Mutations in a nanobody modelled against a phage protein from Hyphomicrobiales

The nanobody covered a surface of short helices and loops on this Hyphomicrobiales phage protein, where charged side chains bordered a hydrophobic patch. All structures and binding effects were computed, and none was measured experimentally.

Target sequence: MIEVQRVGEGDPLDFEVVVREGESETRHRVTMSDVKSKQLTAGKHTPERCLEAAFRFLLDREPKESILARFDMSVISRYFPEFEQELPRYLSRL

Starting nanobody: QVQLQESGGGLVQAGGSLRLSCAASGNILSRHEVGWYRQAPGKEREFVAAITSSGSTYYADSVKGRFTISRDNAKNTVYLQMNSLKPEDTAVYYCASGMGKYWGQGTQVTVSS

Predicted starting complex, target first:
Amino acid sequence: MIEVQRVGEGDPLDFEVVVREGESETRHRVTMSDVKSKQLTAGKHTPERCLEAAFRFLLDREPKESILARFDMSVISRYFPEFEQELPRYLSRL
Amino acid sequence: QVQLQESGGGLVQAGGSLRLSCAASGNILSRHEVGWYRQAPGKEREFVAAITSSGSTYYADSVKGRFTISRDNAKNTVYLQMNSLKPEDTAVYYCASGMGKYWGQGTQVTVSS
Repeated sequence: MIEVQRVGEGDPLDFEVVVREGESETRHRVTMSDVKSKQLTAGKHTPERCLEAAFRFLLDREPKESILARFDMSVISRYFPEFEQELPRYLSRL
Repeated sequence: QVQLQESGGGLVQAGGSLRLSCAASGNILSRHEVGWYRQAPGKEREFVAAITSSGSTYYADSVKGRFTISRDNAKNTVYLQMNSLKPEDTAVYYCASGMGKYWGQGTQVTVSS
């Protein structure tokens, strides 16, 4: 279960993401510029849905404990170069 | 706890081949994408190849068709088969996982002309 909450009104956008699996959870602080959000979603989804899709992408590739506790969305493609190519599939499944 | 250890580097002539190994502790291969990265002197570290826990593979354009990443779950090891090596492939090669949280110590590959 992935919960996304906006925790700031500034730029870049600022979110807390909680990932729950049974009785364990992890919390992640994620930033994303509004420009980057629109680029990633082709303007068709909210930043919150973008983050949910991104975390589903990450969870297919590593456990929640291995996801960084704090990062900007641009970091994902640095370690997962397939991210931008694959993200539309995750957005379509929300 | 995730621990990664590279091996298999060395000196090879251009056109030659090497196979790198990334031995993982615990059950990392069941839950993690593992990637190979390299860093040449004076350059930033760059992505080379990755393999997901389900076996999907991804390659940098500069190595497509020459390098093959694979996994052996029984040995808890990821391999990078490097063929048709070029001097430009000279670098320290690292395996990594967890969005860069877990890195090996690196293995040197030197390709001479």

Numbering ran sequentially along each chain, without an antibody numbering scheme. Initially, the binder's CDR1 lay against target R61, E62 and P63, while M99 in CDR3 reached the hydrophobic patch and framework residues met target Y79 and P81. Each candidate was made from, and compared with, the parent, meaning the best design so far.

Candidate 1 changed I to T at position 28, S to R at 53 and K to R at 101, for a large predicted gain. In CDR2, serine had only grazed target D60, whereas R53 hydrogen-bonded to the backbone of target L59 and D60. In CDR3, R101 kept lysine's bond to the target E65 backbone and added one to that of S66. Position 28 made no steady contact. Arginine's reach and hydrogen-bond donors probably suited these backbone carbonyls, although no mutation was isolated. This candidate became the parent.

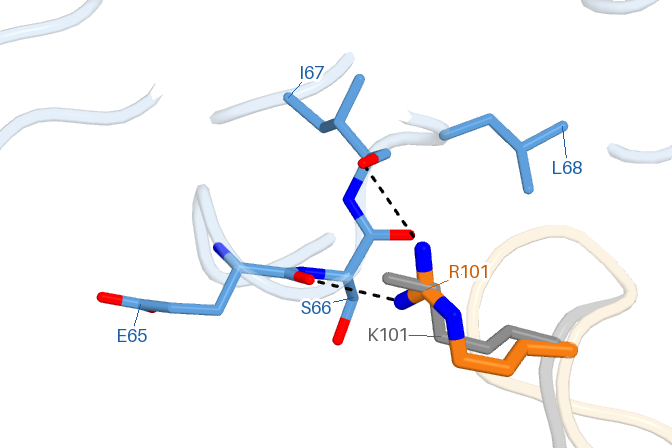
K to R at position 101 (old side chain gray, new orange), with target E65, S66, I67 and L68 in blue. Dashes in these pictures mark polar contacts in a single prediction; some don't hold up in repeat predictions, and the text doesn't count them.

Candidate 2, with R to E at position 31, H to R at 32 and E to L at 33, was expected to be a much weaker binder. It could not be placed reliably. These CDR1 mutations put at risk the hydrogen bond from H32 to target E62 and removed the salt bridge from E33 to target R61.

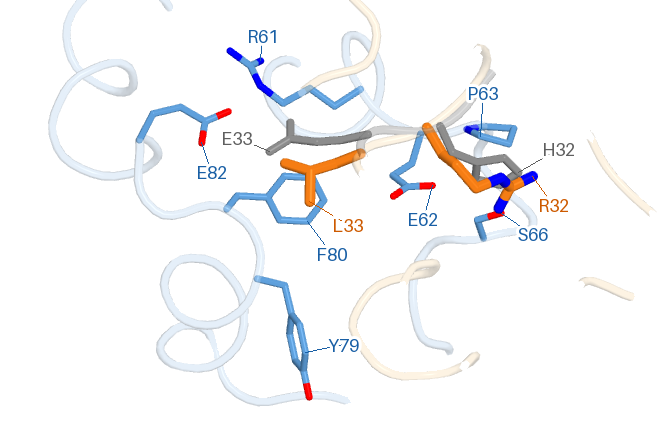
E to L at position 33 and H to R at 32, with target R61, E62, P63 and F80.

Candidate 3 changed only M to Y at position 99 and scored far below the parent. Its placement was uncertain. Methionine had nestled among target I67, L68, F71 and F80, which may have accommodated a rigid, hydroxyl-bearing ring poorly.

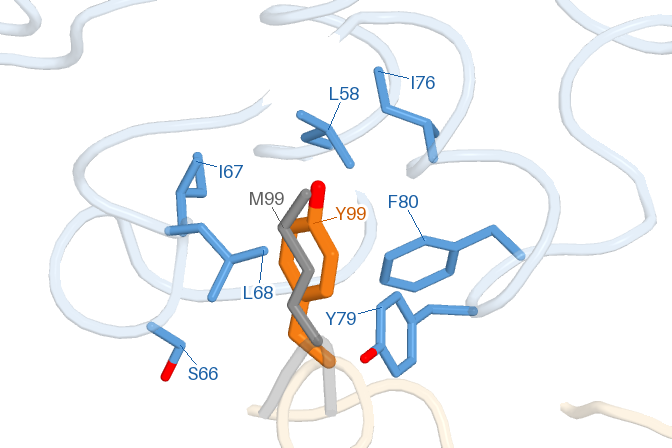
M to Y at position 99, with target L58, I67, L68 and F80.

Candidate 4 combined T to S at position 52, R to K at 53 and Y to R at 58, and was predicted to bind much more weakly. No dependable complex emerged. These CDR2 mutations replaced both the arginine bonded to the target backbone and the tyrosine resting against target E82.

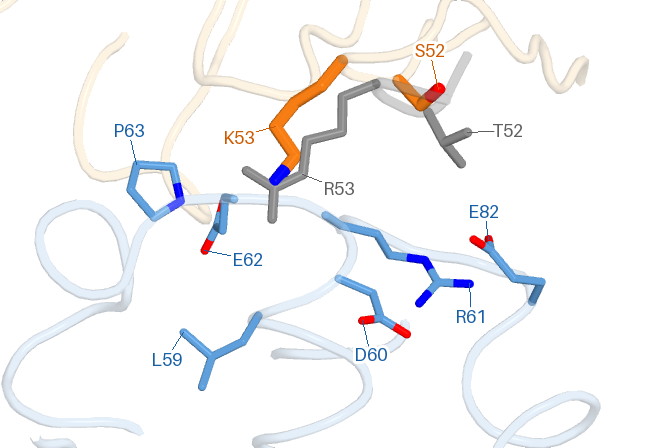
R to K at position 53 and T to S at 52, with target L59, D60, R61 and E82.

Candidate 5, G to E at position 98, was predicted to strengthen binding. Glycine had scarcely reached target E62 and S66, whereas glutamate lay against S66 and hydrogen-bonded to it, plausibly explaining the gain. Binder E33 lost some contact with target R61, but the mutation was carried forward.

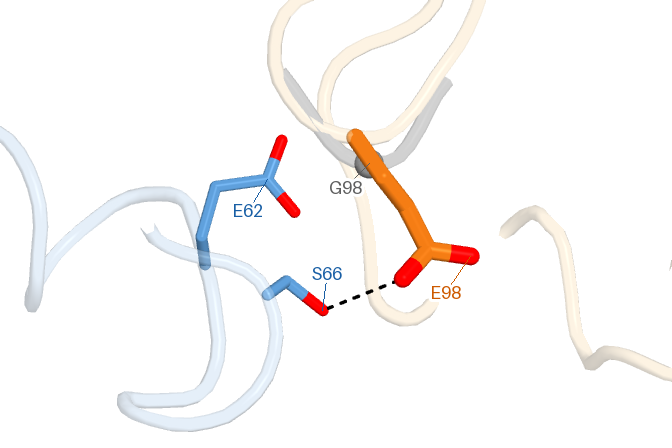
G to E at position 98, with target E62 and S66.

Candidate 6 changed R to K at position 31, E to Q at 33 and T to S at 52, and scored above the parent. Binder E33 had formed a salt bridge with target R61 but sat near the like charge of target E82. Neutral Q33 gave up that bridge and hydrogen-bonded to target E82 and the Y79 backbone. Positions 31 and 52 made little contact before or after. Relief of repulsion was a likely contributor, though not tested alone. This became the parent.

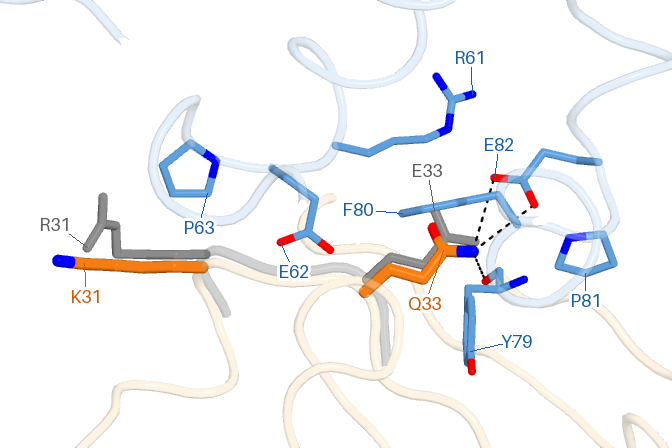
E to Q at position 33 and R to K at 31, with target R61, E62, Y79 and E82.

Candidate 7 introduced M to Y at position 99 into this parent, with a large predicted loss. Tyrosine reached target E62, S66 and Y79 but lost F71, and binder R101 lost its bond to the target E65 backbone. The ring apparently fitted the patch less well than flexible methionine.

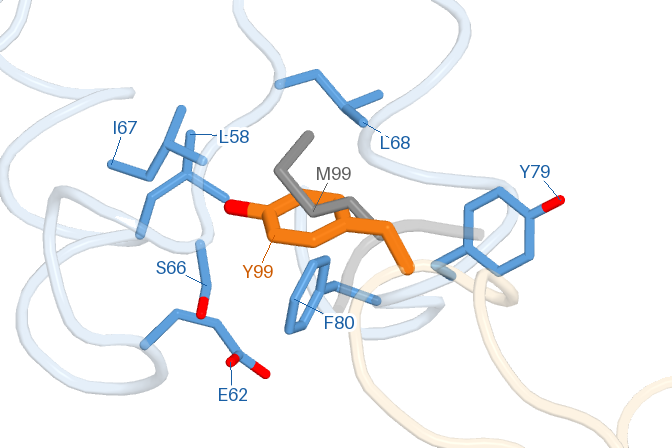
M to Y at position 99, with target L58, E62, S66 and Y79.

Candidate 8 carried H to R at position 32, R to E at 53 and E to L at 98, and scored far below the parent. Its position on the target was unresolved. All the replaced side chains had made hydrogen bonds, and glutamate at 53 could not donate to backbone carbonyls as arginine had.

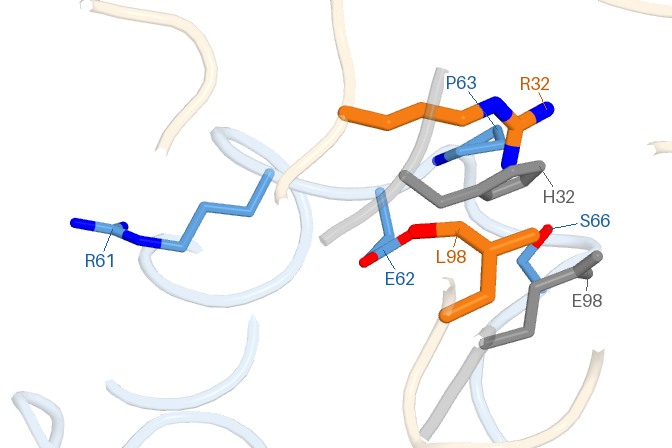
H to R at position 32 and E to L at 98, with target E62, P63 and S66.

Candidate 9, Q to W at position 33, was expected to be a much weaker binder. Tryptophan lay against target R61, E62, F80 and E82 but lost glutamine's hydrogen bonds, suggesting that bulk could not replace them.

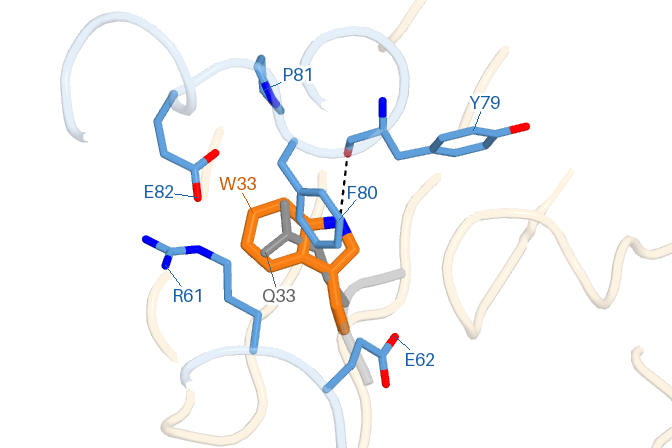
Q to W at position 33, with target R61, E62, F80 and E82.

Candidate 10, Q to I at position 33, also gave a large predicted loss. No reliable arrangement was found. Isoleucine's side chain could not hydrogen-bond to target Y79 or E82, consistent with a need for polarity here.

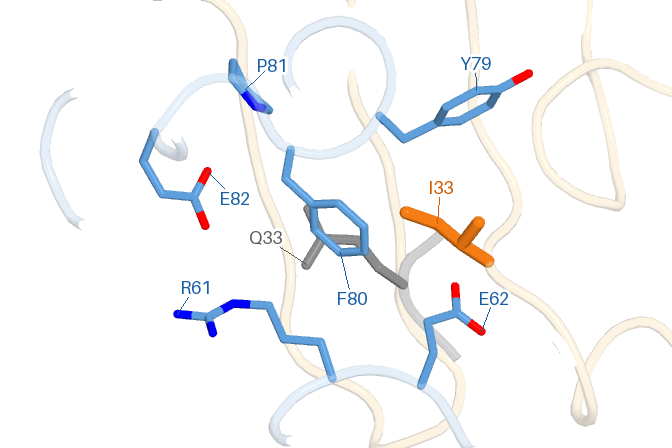
Q to I at position 33, with target Y79, F80 and E82.

Candidate 11 changed T to I at position 28, S to N at 56 and E to G at 98, and was predicted to bind much more weakly. Positions 28 and 56 remained without steady contacts. Glycine forfeited the bond to target S66, the likeliest cause, and binder Q33 and Y37 lost their bonds to the target backbone at Y79 and R78.

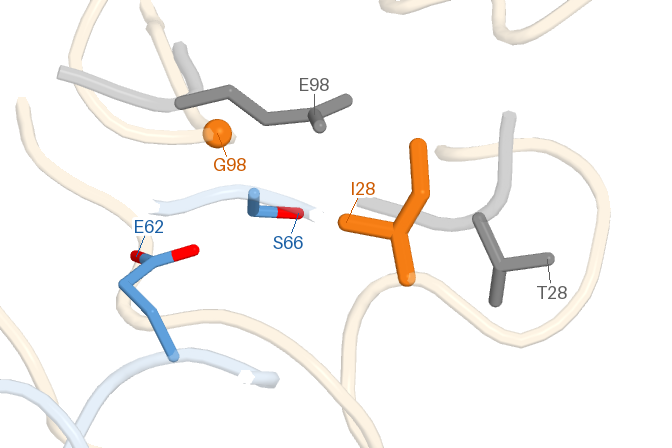
E to G at position 98 and T to I at 28, with target E62 and S66.

Candidate 12, with R to S at position 53, M to F at 99 and R to Q at 101, scored below the parent. Phenylalanine kept methionine's contacts and added target I76 and Y79. However, S53 traded the backbone bonds at target L59 and D60 for one at R61, and Q101 lost those at target E65 and I67. These losses may have outweighed the extra packing.

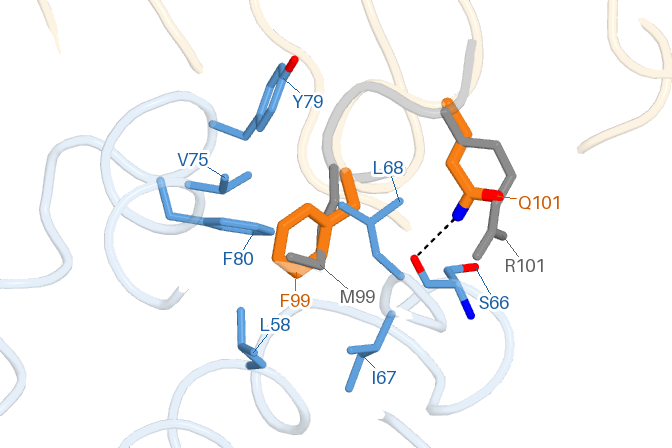
M to F at position 99 and R to Q at 101, with target L58, S66, I67, L68 and F80.

Candidate 13 combined R to E at position 53, E to H at 98 and M to F at 99, for a large predicted loss. Phenylalanine again made broad contact, but E53 and H98 only brushed the target and lost their predecessors' hydrogen bonds. Glutamate near target D60 may also have been repelled.

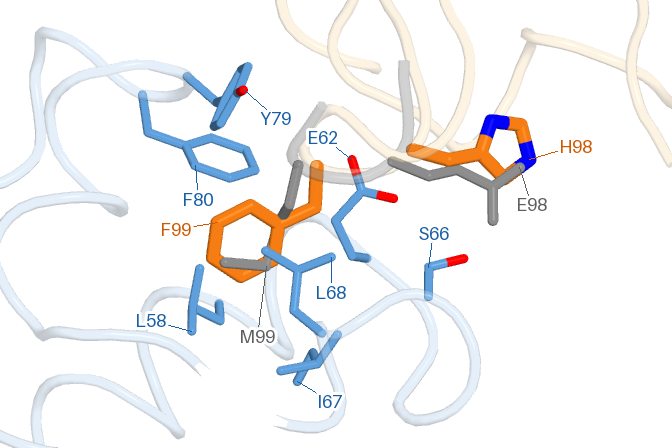
M to F at position 99 and E to H at 98, with target L58, E62, S66 and F80.

Candidate 14, with K to R at position 31, Y to K at 58 and E to L at 98, was expected to be a much weaker binder. Its placement remained doubtful. It lacked the ring that had covered target P81 and E82, and the carboxylate bonded to target S66.

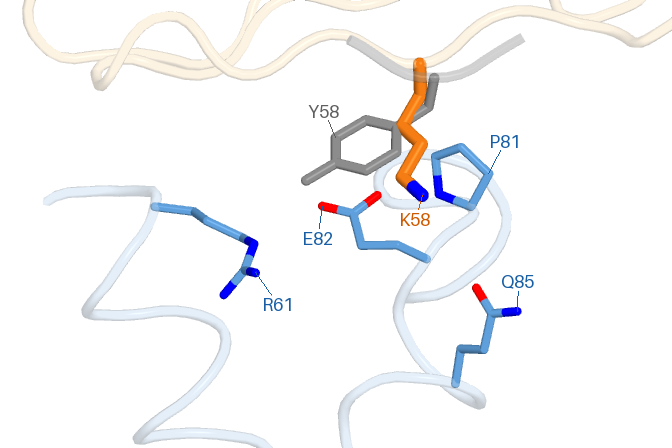
Y to K at position 58, with target R61, P81 and E82.

Candidate 15 changed Q to E at position 33, Y to H at 58 and R to G at 101, and scored far below the parent. Without a trustworthy complex, possible causes were renewed repulsion from target E82 and loss of arginine's bonds to the target backbone.

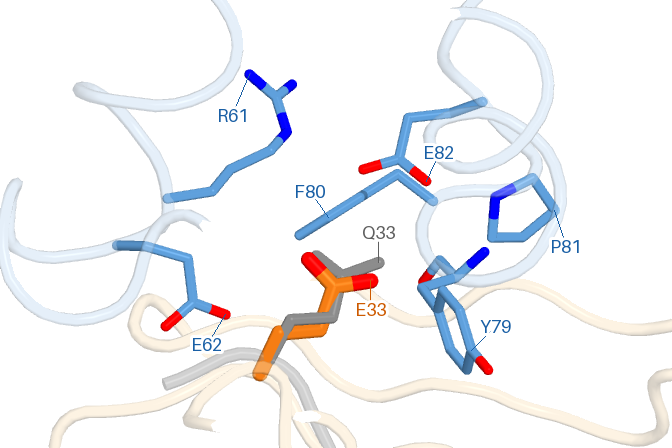
Q to E at position 33, overlaid on the parent's pose, with target R61, Y79 and E82.

Candidate 16 carried R to K at position 53, G to K at 100 and R to M at 101, and was predicted to weaken binding greatly. It could not be positioned with confidence. Both backbone-binding arginines were gone, and lysine may have crowded a spot where glycine had skimmed target Y79.

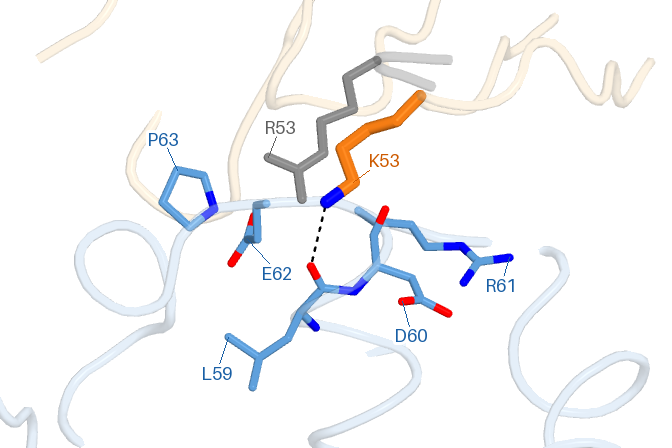
R to K at position 53, with target L59, D60, R61 and E62.

Candidate 17, with R to Y at position 53, G to L at 100 and R to S at 101, gave a large predicted loss. It too lacked a reliable placement. The same arginines were removed and position 100 enlarged, so the effects could not be separated.

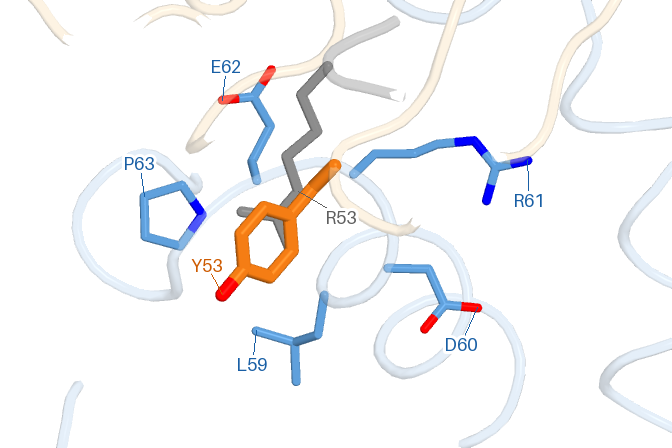
R to Y at position 53, with target L59, D60, R61 and E62.

Candidate 18 changed R to H at position 53, E to M at 98 and R to Y at 101, and scored far below the parent. H53 hardly reached target D60, and M98 touched target S66 without hydrogen-bonding. Y101 bonded to the backbone of target I67 and A69 but lost E65 and S66, an exchange that apparently did not compensate.

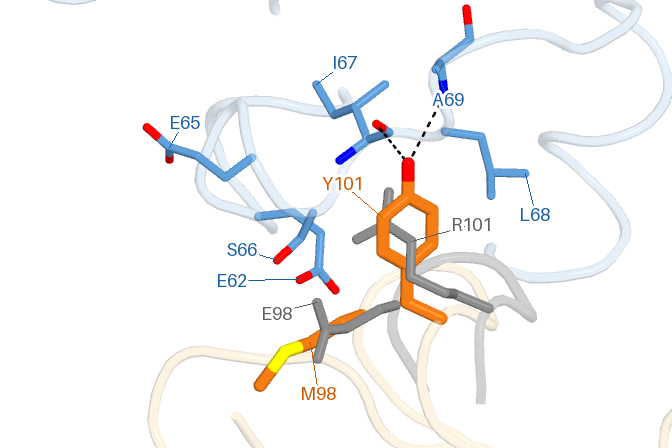
R to Y at position 101 and E to M at 98, with target E65, S66, I67 and A69.

Candidate 19 combined Q to E at position 33, R to S at 53 and E to G at 98, and was predicted to bind much more weakly. Its placement was uncertain. Each mutation restored a starting residue, replacing side chains that had hydrogen-bonded to target E82, the L59 and D60 backbone, and S66, respectively.

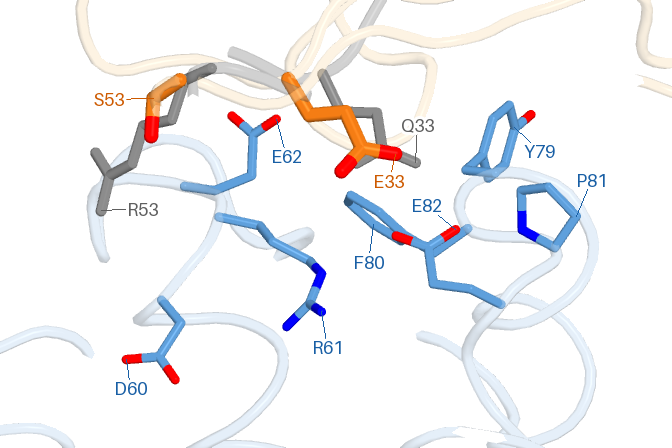
Q to E at position 33 and R to S at 53, with target D60, R61, Y79 and E82.

Candidate 6 was the best design overall, with a confidently modelled interface and a large predicted gain over the start. It had acquired T28, K31, Q33, S52, R53, E98 and R101.

Final nanobody: QVQLQESGGGLVQAGGSLRLSCAASGNTLSKHQVGWYRQAPGKEREFVAAISRSGSTYYADSVKGRFTISRDNAKNTVYLQMNSLKPEDTAVYYCASEMGRYWGQGTQVTVSS

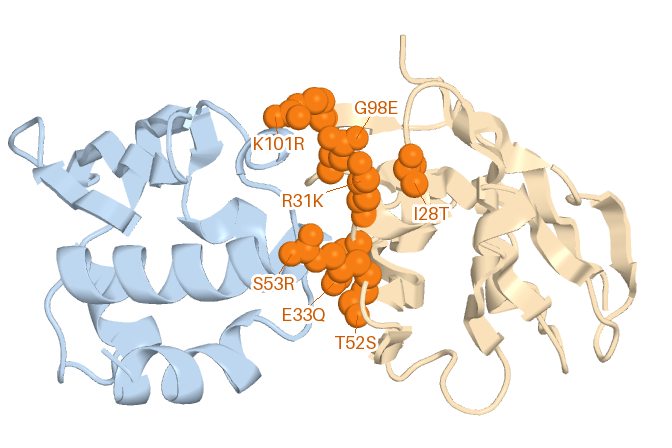
The whole final complex, with the target pale blue, the binder pale orange and side chains differing from the start as orange spheres.

The predictions favored a flexible hydrophobic side chain surrounded by hydrogen bonds. Binder M99 occupied the patch formed by target L58, I67, L68, F71 and F80. Arginines at binder positions 53 and 101 bonded to the target backbone at L59 and D60 and from E65 to I67, although neither was varied alone. Position 98 favored glutamate facing target S66, and position 33 a neutral amide between target Y79 and E82. Binder H32 held target E62 and S66, while the aromatic Y37, F47, Y58 and W103 covered the target from R78 to E82.

The predictions argued most directly against tyrosine at binder position 99 and tryptophan or isoleucine at 33. Combined mutations also suggested avoiding negative charge at 33 or 53 and replacement of either arginine or E98, while the effect of phenylalanine at 99 remained unresolved.